Mutations in a nanobody designed against an Ldh family oxidoreductase

The target is an Ldh family oxidoreductase.

Target sequence: MALESFKAQISLLLEEMVNQPEDQHEIQEQLREKLREMRAMGLPLPADLVELEKRLDDDFYAAGT

Starting nanobody, numbered sequentially along the chain: QVQLQESGGGSVQAGGSLRLSCVASGSIGGLGMRDWYRQAPGKQRELVAGIDSDGTTEYGDFVKGRFTISRDNAKNTVYLQMDSLKPEDTAVYYCAALAFSDPRPIYQYWGHGTQVTVSS

Predicted structure:
Amino acid sequence: MALESFKAQISLLLEEMVNQPEDQHEIQEQLREKLREMRAMGLPLPADLVELEKRLDDDFYAAGT
Amino acid sequence: QVQLQESGGGSVQAGGSLRLSCVASGSIGGLGMRDWYRQAPGKQRELVAGIDSDGTTEYGDFVKGRFTISRDNAKNTVYLQMDSLKPEDTAVYYCAALAFSDPRPIYQYWGHGTQVTVSS
Repeated sequence: MALESFKAQISLLLEEMVNQPEDQHEIQEQLREKLREMRAMGLPLPADLVELEKRLDDDFYAAGT
Repeated sequence: QVQLQESGGGSVQAGGSLRLSCVASGSIGGLGMRDWYRQAPGKQRELVAGIDSDGTTEYGDFVKGRFTISRDNAKNTVYLQMDSLKPEDTAVYYCAALAFSDPRPIYQYWGHGTQVTVSS
């Protein structure tokens, strides 16, 4: 799966999170999984996706874990 | 709030060129990655091109060197230069921007889209 395909899926998930805030936790987990898949394939994450990953970790951590 | 407005769409013959613009306005200080997507009727939205805050670019496989994304930070504008257009490029083209510095930690904004039509 190419980098552009992962970005398109991430963009869709971000749109869903805005439109369906009740599903935010599930959508955040899907975002984390996509970023993990990109790293596992050896794809270099652009700086803005690294920042997204950090922000997702902050939200997860703030939820008490 | 951030607003994105696309312009530059229209009708051209196959082999022609168009230049799309996406102007960002509002509280733009936290904007990062900016992308162009397209969607044709009955098809899924697909990434055309993206440019990161550090200037790194990427393109969808179908672009094959025909399109170029660029940015003018002074005008808060992202461009998509489209050359060697094909009828298959006919779609609504959308601008998107990822934002991080806002009361919400993660936010993506979308423009309203601009129609590109390529005739054979």

All structures and changes in binding described here are computed predictions, untested by experiment.

The first variant changes Met33 to Arg and Asp35 to Asn in CDR1. In the starting design, which is the initial reference, Met33 lies against target Lys7, Asp48 and Leu49, and Asp35 forms a salt bridge with that lysine. The pair is predicted to impair binding. No reliable pose emerges, but removing a negative charge and adding a positive one beside a lysine is plausibly unfavorable.

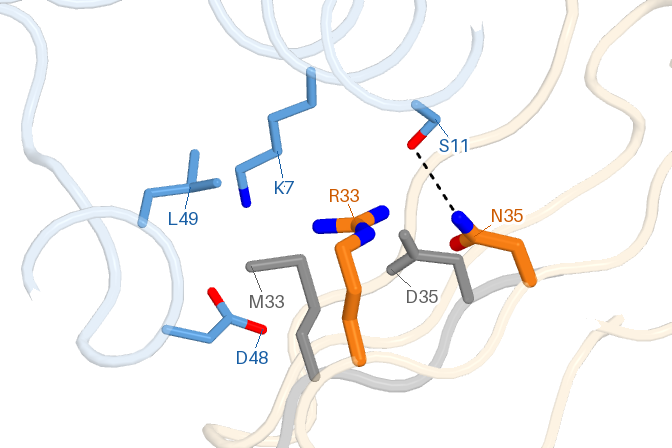
Met33 to Arg and Asp35 to Asn, with old side chains gray, new ones orange, and target Lys7, Ser11, Asp48 and Leu49 blue. The close-ups each come from a single predicted structure, whose polar contacts are dashed; the text counts only contacts that most of the models share.

Phe100 to Ser replaces a CDR3 ring that rests on target Asp48, Glu51, Leu52 and Arg55. This mutation is expected to hurt. The variant's placement is uncertain, though serine is probably too small and polar to cover this stretch of helix.

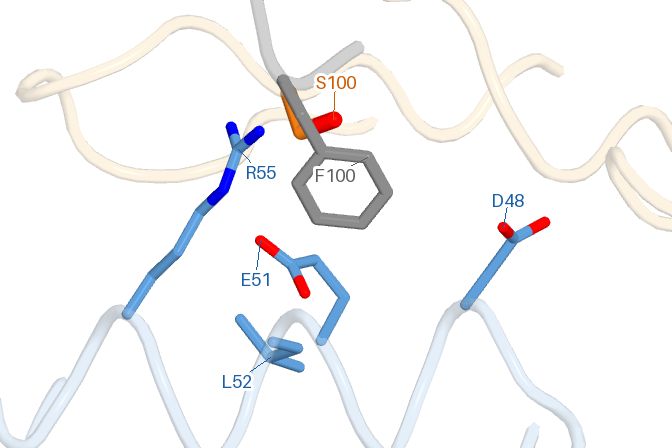
Phe100 to Ser beside target Asp48, Glu51, Leu52 and Arg55.

Gly32 to Val is combined with Phe100 to Val. The glycine only grazes target Asp48, part of the patch under the phenylalanine. Together they are expected to reduce affinity, and the complex cannot be modelled with confidence. Valine may lack the ring's reach, although added bulk at position 32 could also contribute.

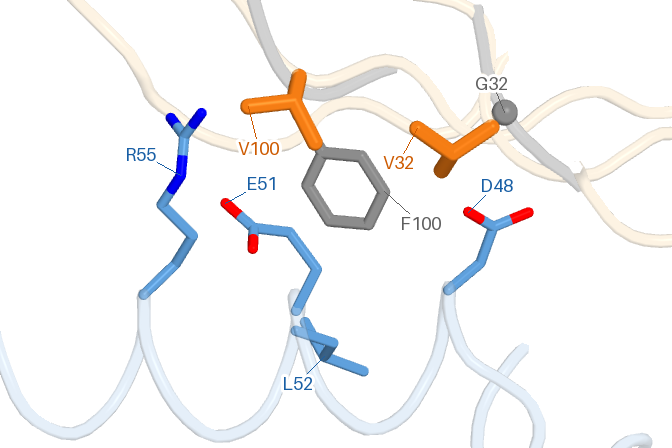
Gly32 to Val and Phe100 to Val, overlaid on the reference pose, with target Asp48, Glu51, Leu52 and Arg55.

Another variant carries Gly30 to Tyr, Asp52 to Leu and Gln108 to Tyr. Gly30 has no lasting contact. Asp52 touches target Pro46 and hydrogen bonds to the backbone of Ala47 and Asp48, close to the latter's negative charge. Gln108 hydrogen bonds to target Ser11 and touches Leu14. The combination is predicted to improve binding and becomes the reference.

Tyr30 now meets target Asp48 and Glu51, hydrogen bonding to the Asp48 backbone. Binder Leu52 sits against target Lys7, Pro46 and Asp48, and Tyr108 covers target Leu14, Glu15 and Val18. The pose shifts, bringing binder Leu98 onto target Asp48 and Leu52 and binder Tyr107 onto target Met17, while binder Met33 and Tyr37 give up some earlier packing. Broader nonpolar contact and relief of charge repulsion are both plausible causes.

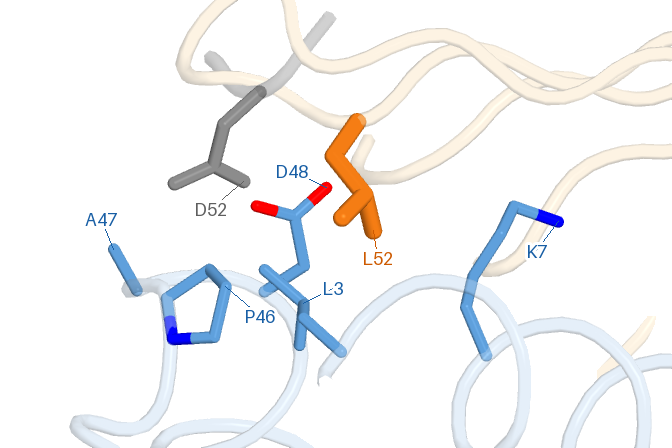
Asp52 to Leu among target Leu3, Lys7, Pro46, Ala47 and Asp48.

Arg34 to Met is paired with Pro105 to Gly. Arg34 makes no persistent target contact, and in the shifted pose Pro105 only brushes target Gln24 and Asp59. The pair is expected to help, and both mutations are carried forward. The Gly105 backbone hydrogen bonds to target Arg55, which loses its salt bridge with binder Asp102. A more flexible CDR3 may settle better against the helix, but an indirect effect of Met34 cannot be excluded.

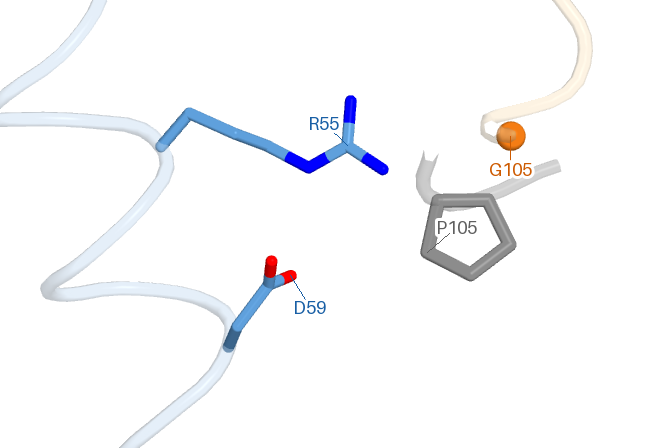
Pro105 to Gly near target Arg55 and Asp59.

Glu58 to Asp shortens a CDR2 side chain that touches target Lys7 and Ala8 and hydrogen bonds to the Ala8 backbone. It is predicted to boost binding greatly, making this variant the reference. Asp58 contacts target Glu4 and Lys7 and forms a salt bridge with the lysine. Since the charge is unchanged, the gain probably reflects better placement of the carboxylate.

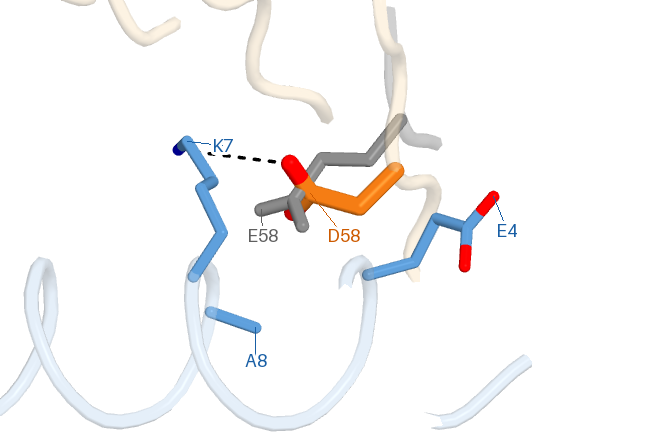
Glu58 to Asp with target Glu4, Lys7 and Ala8.

Tyr30 to Lys and Phe100 to Glu exchange two rings for charged side chains. Tyr30 lies on target Asp48 and Glu51, and Phe100 on target Glu51, Leu52 and Arg55. The variant is predicted to be very harmful and yields no dependable pose. Likely causes are lost aromatic packing and repulsion between the new glutamate and target Glu51.

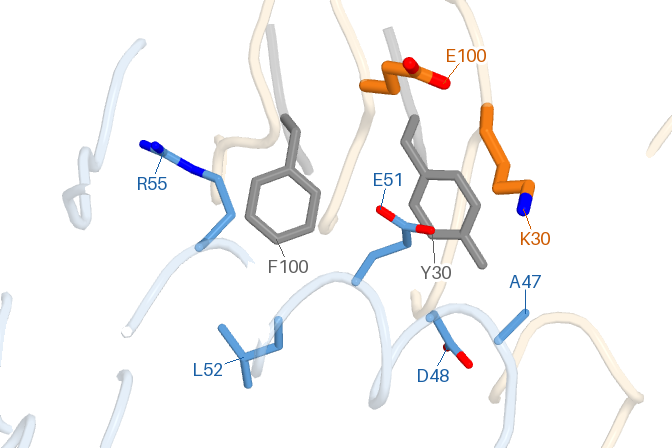
Tyr30 to Lys and Phe100 to Glu near target Asp48, Glu51, Leu52 and Arg55.

Tyr108 to Phe removes the hydroxyl from the CDR3 ring covering target Leu14, Glu15 and Val18. The change is expected to reduce affinity. Phenylalanine touches the same residues, and binder Ser53 gains packing against target Asp48, so the contacts do not explain the loss.

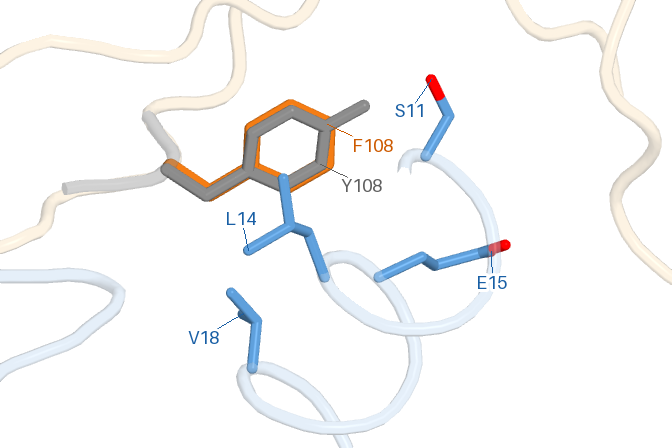
Tyr108 to Phe beside target Ser11, Leu14, Glu15 and Val18.

Tyr108 to Val puts a small branched side chain in place of the ring on that same patch. This is predicted to impair binding severely. Valine still reaches target Leu14 and Val18 and adds a backbone hydrogen bond with target Ala63, but contact with Glu15 disappears. The new bond apparently cannot make up for the ring's broad surface.

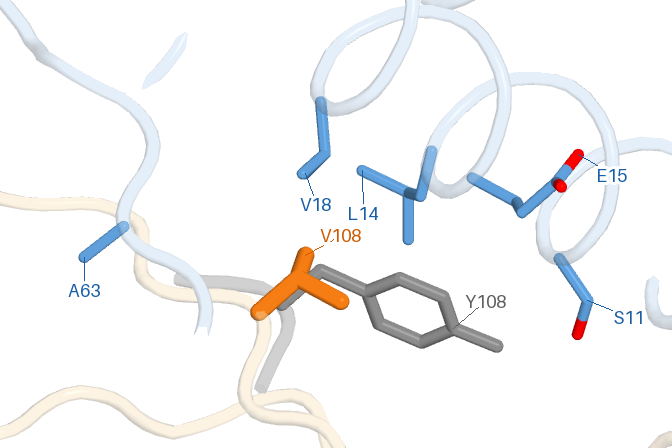
Tyr108 to Val with target Leu14, Glu15, Val18 and Ala63.

Tyr30 to Gly restores the starting residue where tyrosine lies against target Asp48 and Glu51 and bonds to the Asp48 backbone. The reversion is expected to hurt. Glycine makes no stable contact, although binder Phe100 picks up target Asp48. This single mutation suggests that Tyr30 contributes in its own right, presumably through its packing and hydrogen bond.

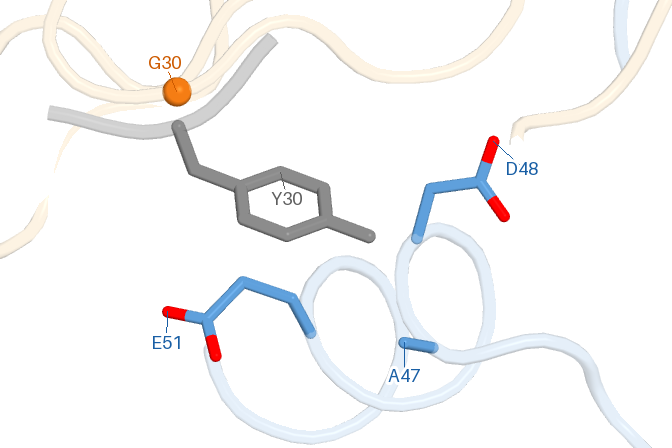
Tyr30 to Gly near target Ala47, Asp48 and Glu51.

Phe100 to Tyr adds a hydroxyl to the ring that contacts target Glu51, Leu52 and Arg55. The addition is predicted to diminish binding sharply. Without a trustworthy pose the cause is uncertain, but the site may offer the hydroxyl neither room nor a bonding partner.

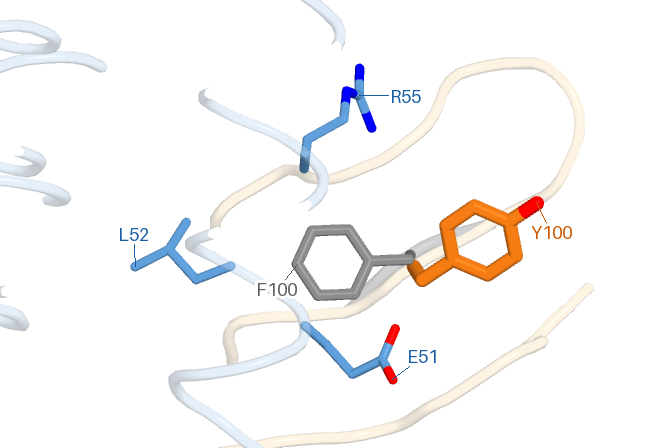
Phe100 to Tyr, overlaid on the reference pose, with target Glu51, Leu52 and Arg55.

Leu98 to Phe and Gly105 to Asp both alter CDR3, where Leu98 touches target Leu52 and the Gly105 backbone bonds to target Arg55. The pair is expected to hurt considerably. Phe98 keeps the leucine contact, but Asp105 forms no lasting interaction, and binder Tyr30 loses its hydrogen bond to target Asp48. Either the larger ring or the loss of glycine's flexibility could disturb how the loops sit.

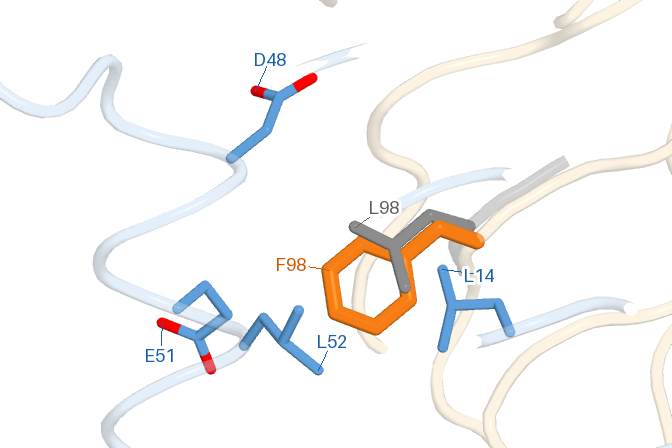
Leu98 to Phe among target Leu14, Asp48, Glu51 and Leu52.

Tyr107 to Phe and Tyr108 to Phe remove neighboring hydroxyls. Tyr107 contacts target Leu14, Met17, Leu52 and Arg55 and hydrogen bonds to Gln28, while Tyr108 covers target Leu14, Glu15 and Val18. The double mutation is predicted to be harmful. Phe107 retains only target Met17 and Leu52, and Phe108 only Leu14, although framework Arg45 and Trp110 gain packing on target Glu15 and Val18, respectively. The lost hydrogen bond may matter, but Tyr108 to Phe is unfavorable alone, leaving the share of position 107 unclear.

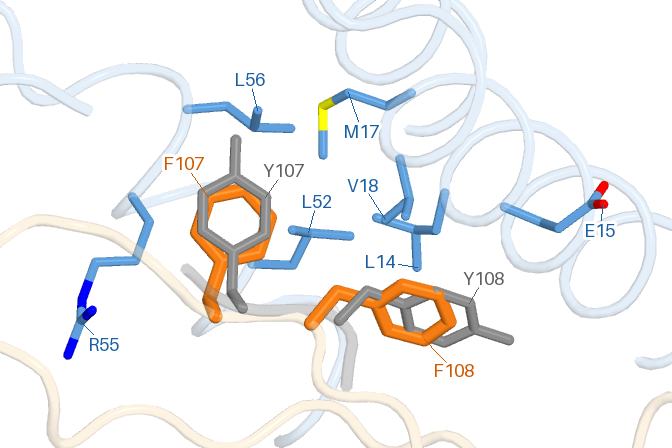
Tyr107 to Phe and Tyr108 to Phe with target Leu14, Glu15, Met17, Val18, Leu52 and Arg55.

Tyr108 to Gln returns the starting residue to the position facing target Leu14, Glu15 and Val18. It is expected to reduce affinity greatly. Glutamine touches only Val18 and does not recover its original hydrogen bond to target Ser11. In this pose, a flexible polar side chain seems a poor cover for the largely nonpolar patch.

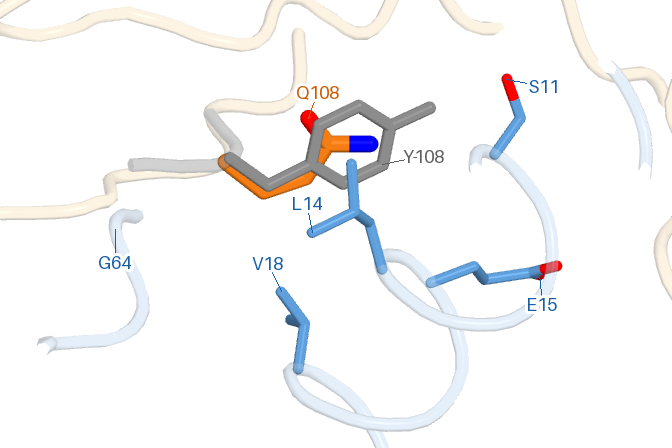
Tyr108 to Gln beside target Ser11, Leu14, Glu15 and Val18.

Met33 to Val is combined with Thr57 to Val. Met33 rests on target Lys7 and Ser11 and bonds through its backbone to target Asp48, whereas Thr57 scarcely reaches target Glu4. These mutations are predicted to impair binding strongly, and no convincing pose results. Shortening the more engaged Met33 is a plausible cause, though neither change is examined alone.

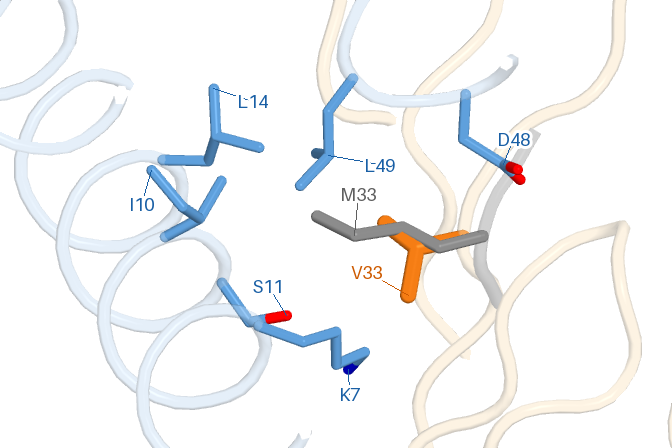
Met33 to Val, overlaid on the reference pose, with target Lys7, Ser11, Asp48 and Leu49.

Leu52 to Asp, Gly105 to Pro and Tyr108 to Lys are made together in the binder. The leucine contacts target Lys7, Pro46 and Asp48, the glycine bonds to target Arg55, and the tyrosine covers target Leu14, Glu15 and Val18. The set is predicted to be highly harmful, and the nanobody cannot be placed reliably. Renewed repulsion from target Asp48, a stiffer loop and the missing ring could each contribute.

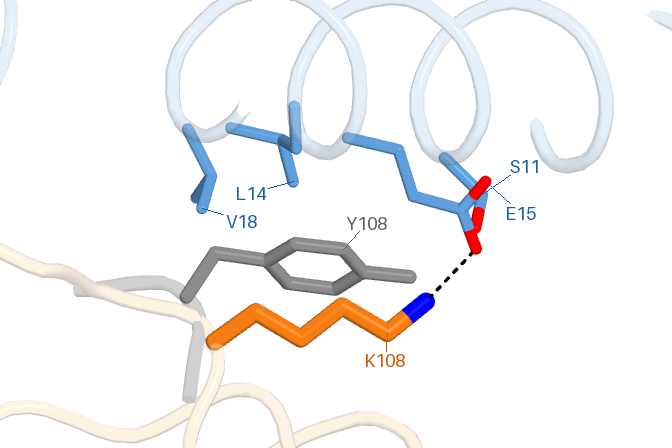
Tyr108 to Lys near target Ser11, Leu14, Glu15 and Val18.

Phe100 to Trp accompanies Tyr107 to Phe. Both original rings touch target Leu52 and Arg55, with Phe100 also reaching target Glu51, and Tyr107 target Leu14, Met17 and Gln28. The variant is predicted to diminish binding substantially. Its pose is unresolved, but tryptophan may be too bulky, and phenylalanine cannot supply the hydrogen bond to Gln28.

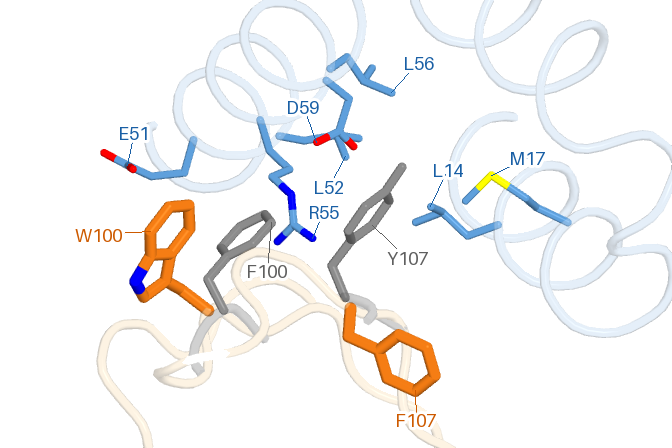
Phe100 to Trp and Tyr107 to Phe, overlaid on the reference pose, with target Leu14, Met17, Glu51, Leu52 and Arg55.

The best design overall carries Gly30 to Tyr, Arg34 to Met, Asp52 to Leu, Glu58 to Asp, Pro105 to Gly and Gln108 to Tyr. Its interface is modelled with confidence, and the combination is expected to enhance affinity greatly over the start.

Final sequence: QVQLQESGGGSVQAGGSLRLSCVASGSIGYLGMMDWYRQAPGKQRELVAGILSDGTTDYGDFVKGRFTISRDNAKNTVYLQMDSLKPEDTAVYYCAALAFSDPRGIYYYWGHGTQVTVSS

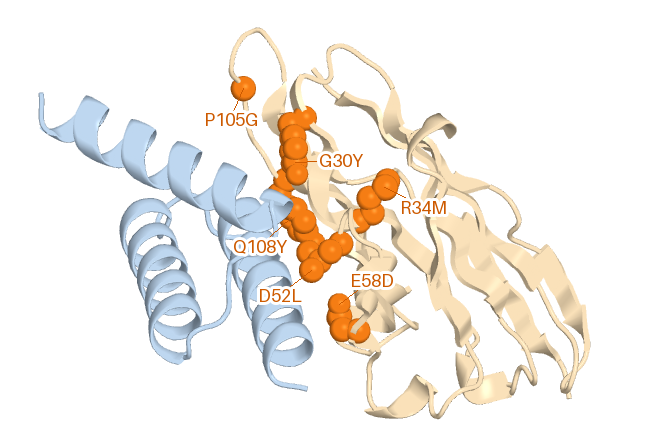
The final complex, with the target pale blue, the binder pale orange and side chains that differ from the start as orange spheres.

Against this target, the predictions favor aromatic side chains laid along the helices. The best supported are Tyr108 over target Leu14, Glu15 and Val18, Tyr30 on target Asp48 and Glu51, and Phe100 on target Glu51, Leu52 and Arg55. Tyr107 spans both helices, although its contribution is not isolated. Ring identity appears to matter, with tyrosine preferred to phenylalanine at 108 and the reverse at 100.

Around target Lys7, the favored arrangement has salt bridges from binder Asp35 and Asp58, with aspartate much preferred to glutamate at 58. Binder Met33, a nonpolar Leu52 beside target Asp48, Leu98 and a flexible Gly105 near target Arg55 also belong to it, on the evidence of combined mutations only. The predictions argue against replacing the interface rings with small or charged residues, enlarging Phe100, or making the surface opposite target Lys7 more positive.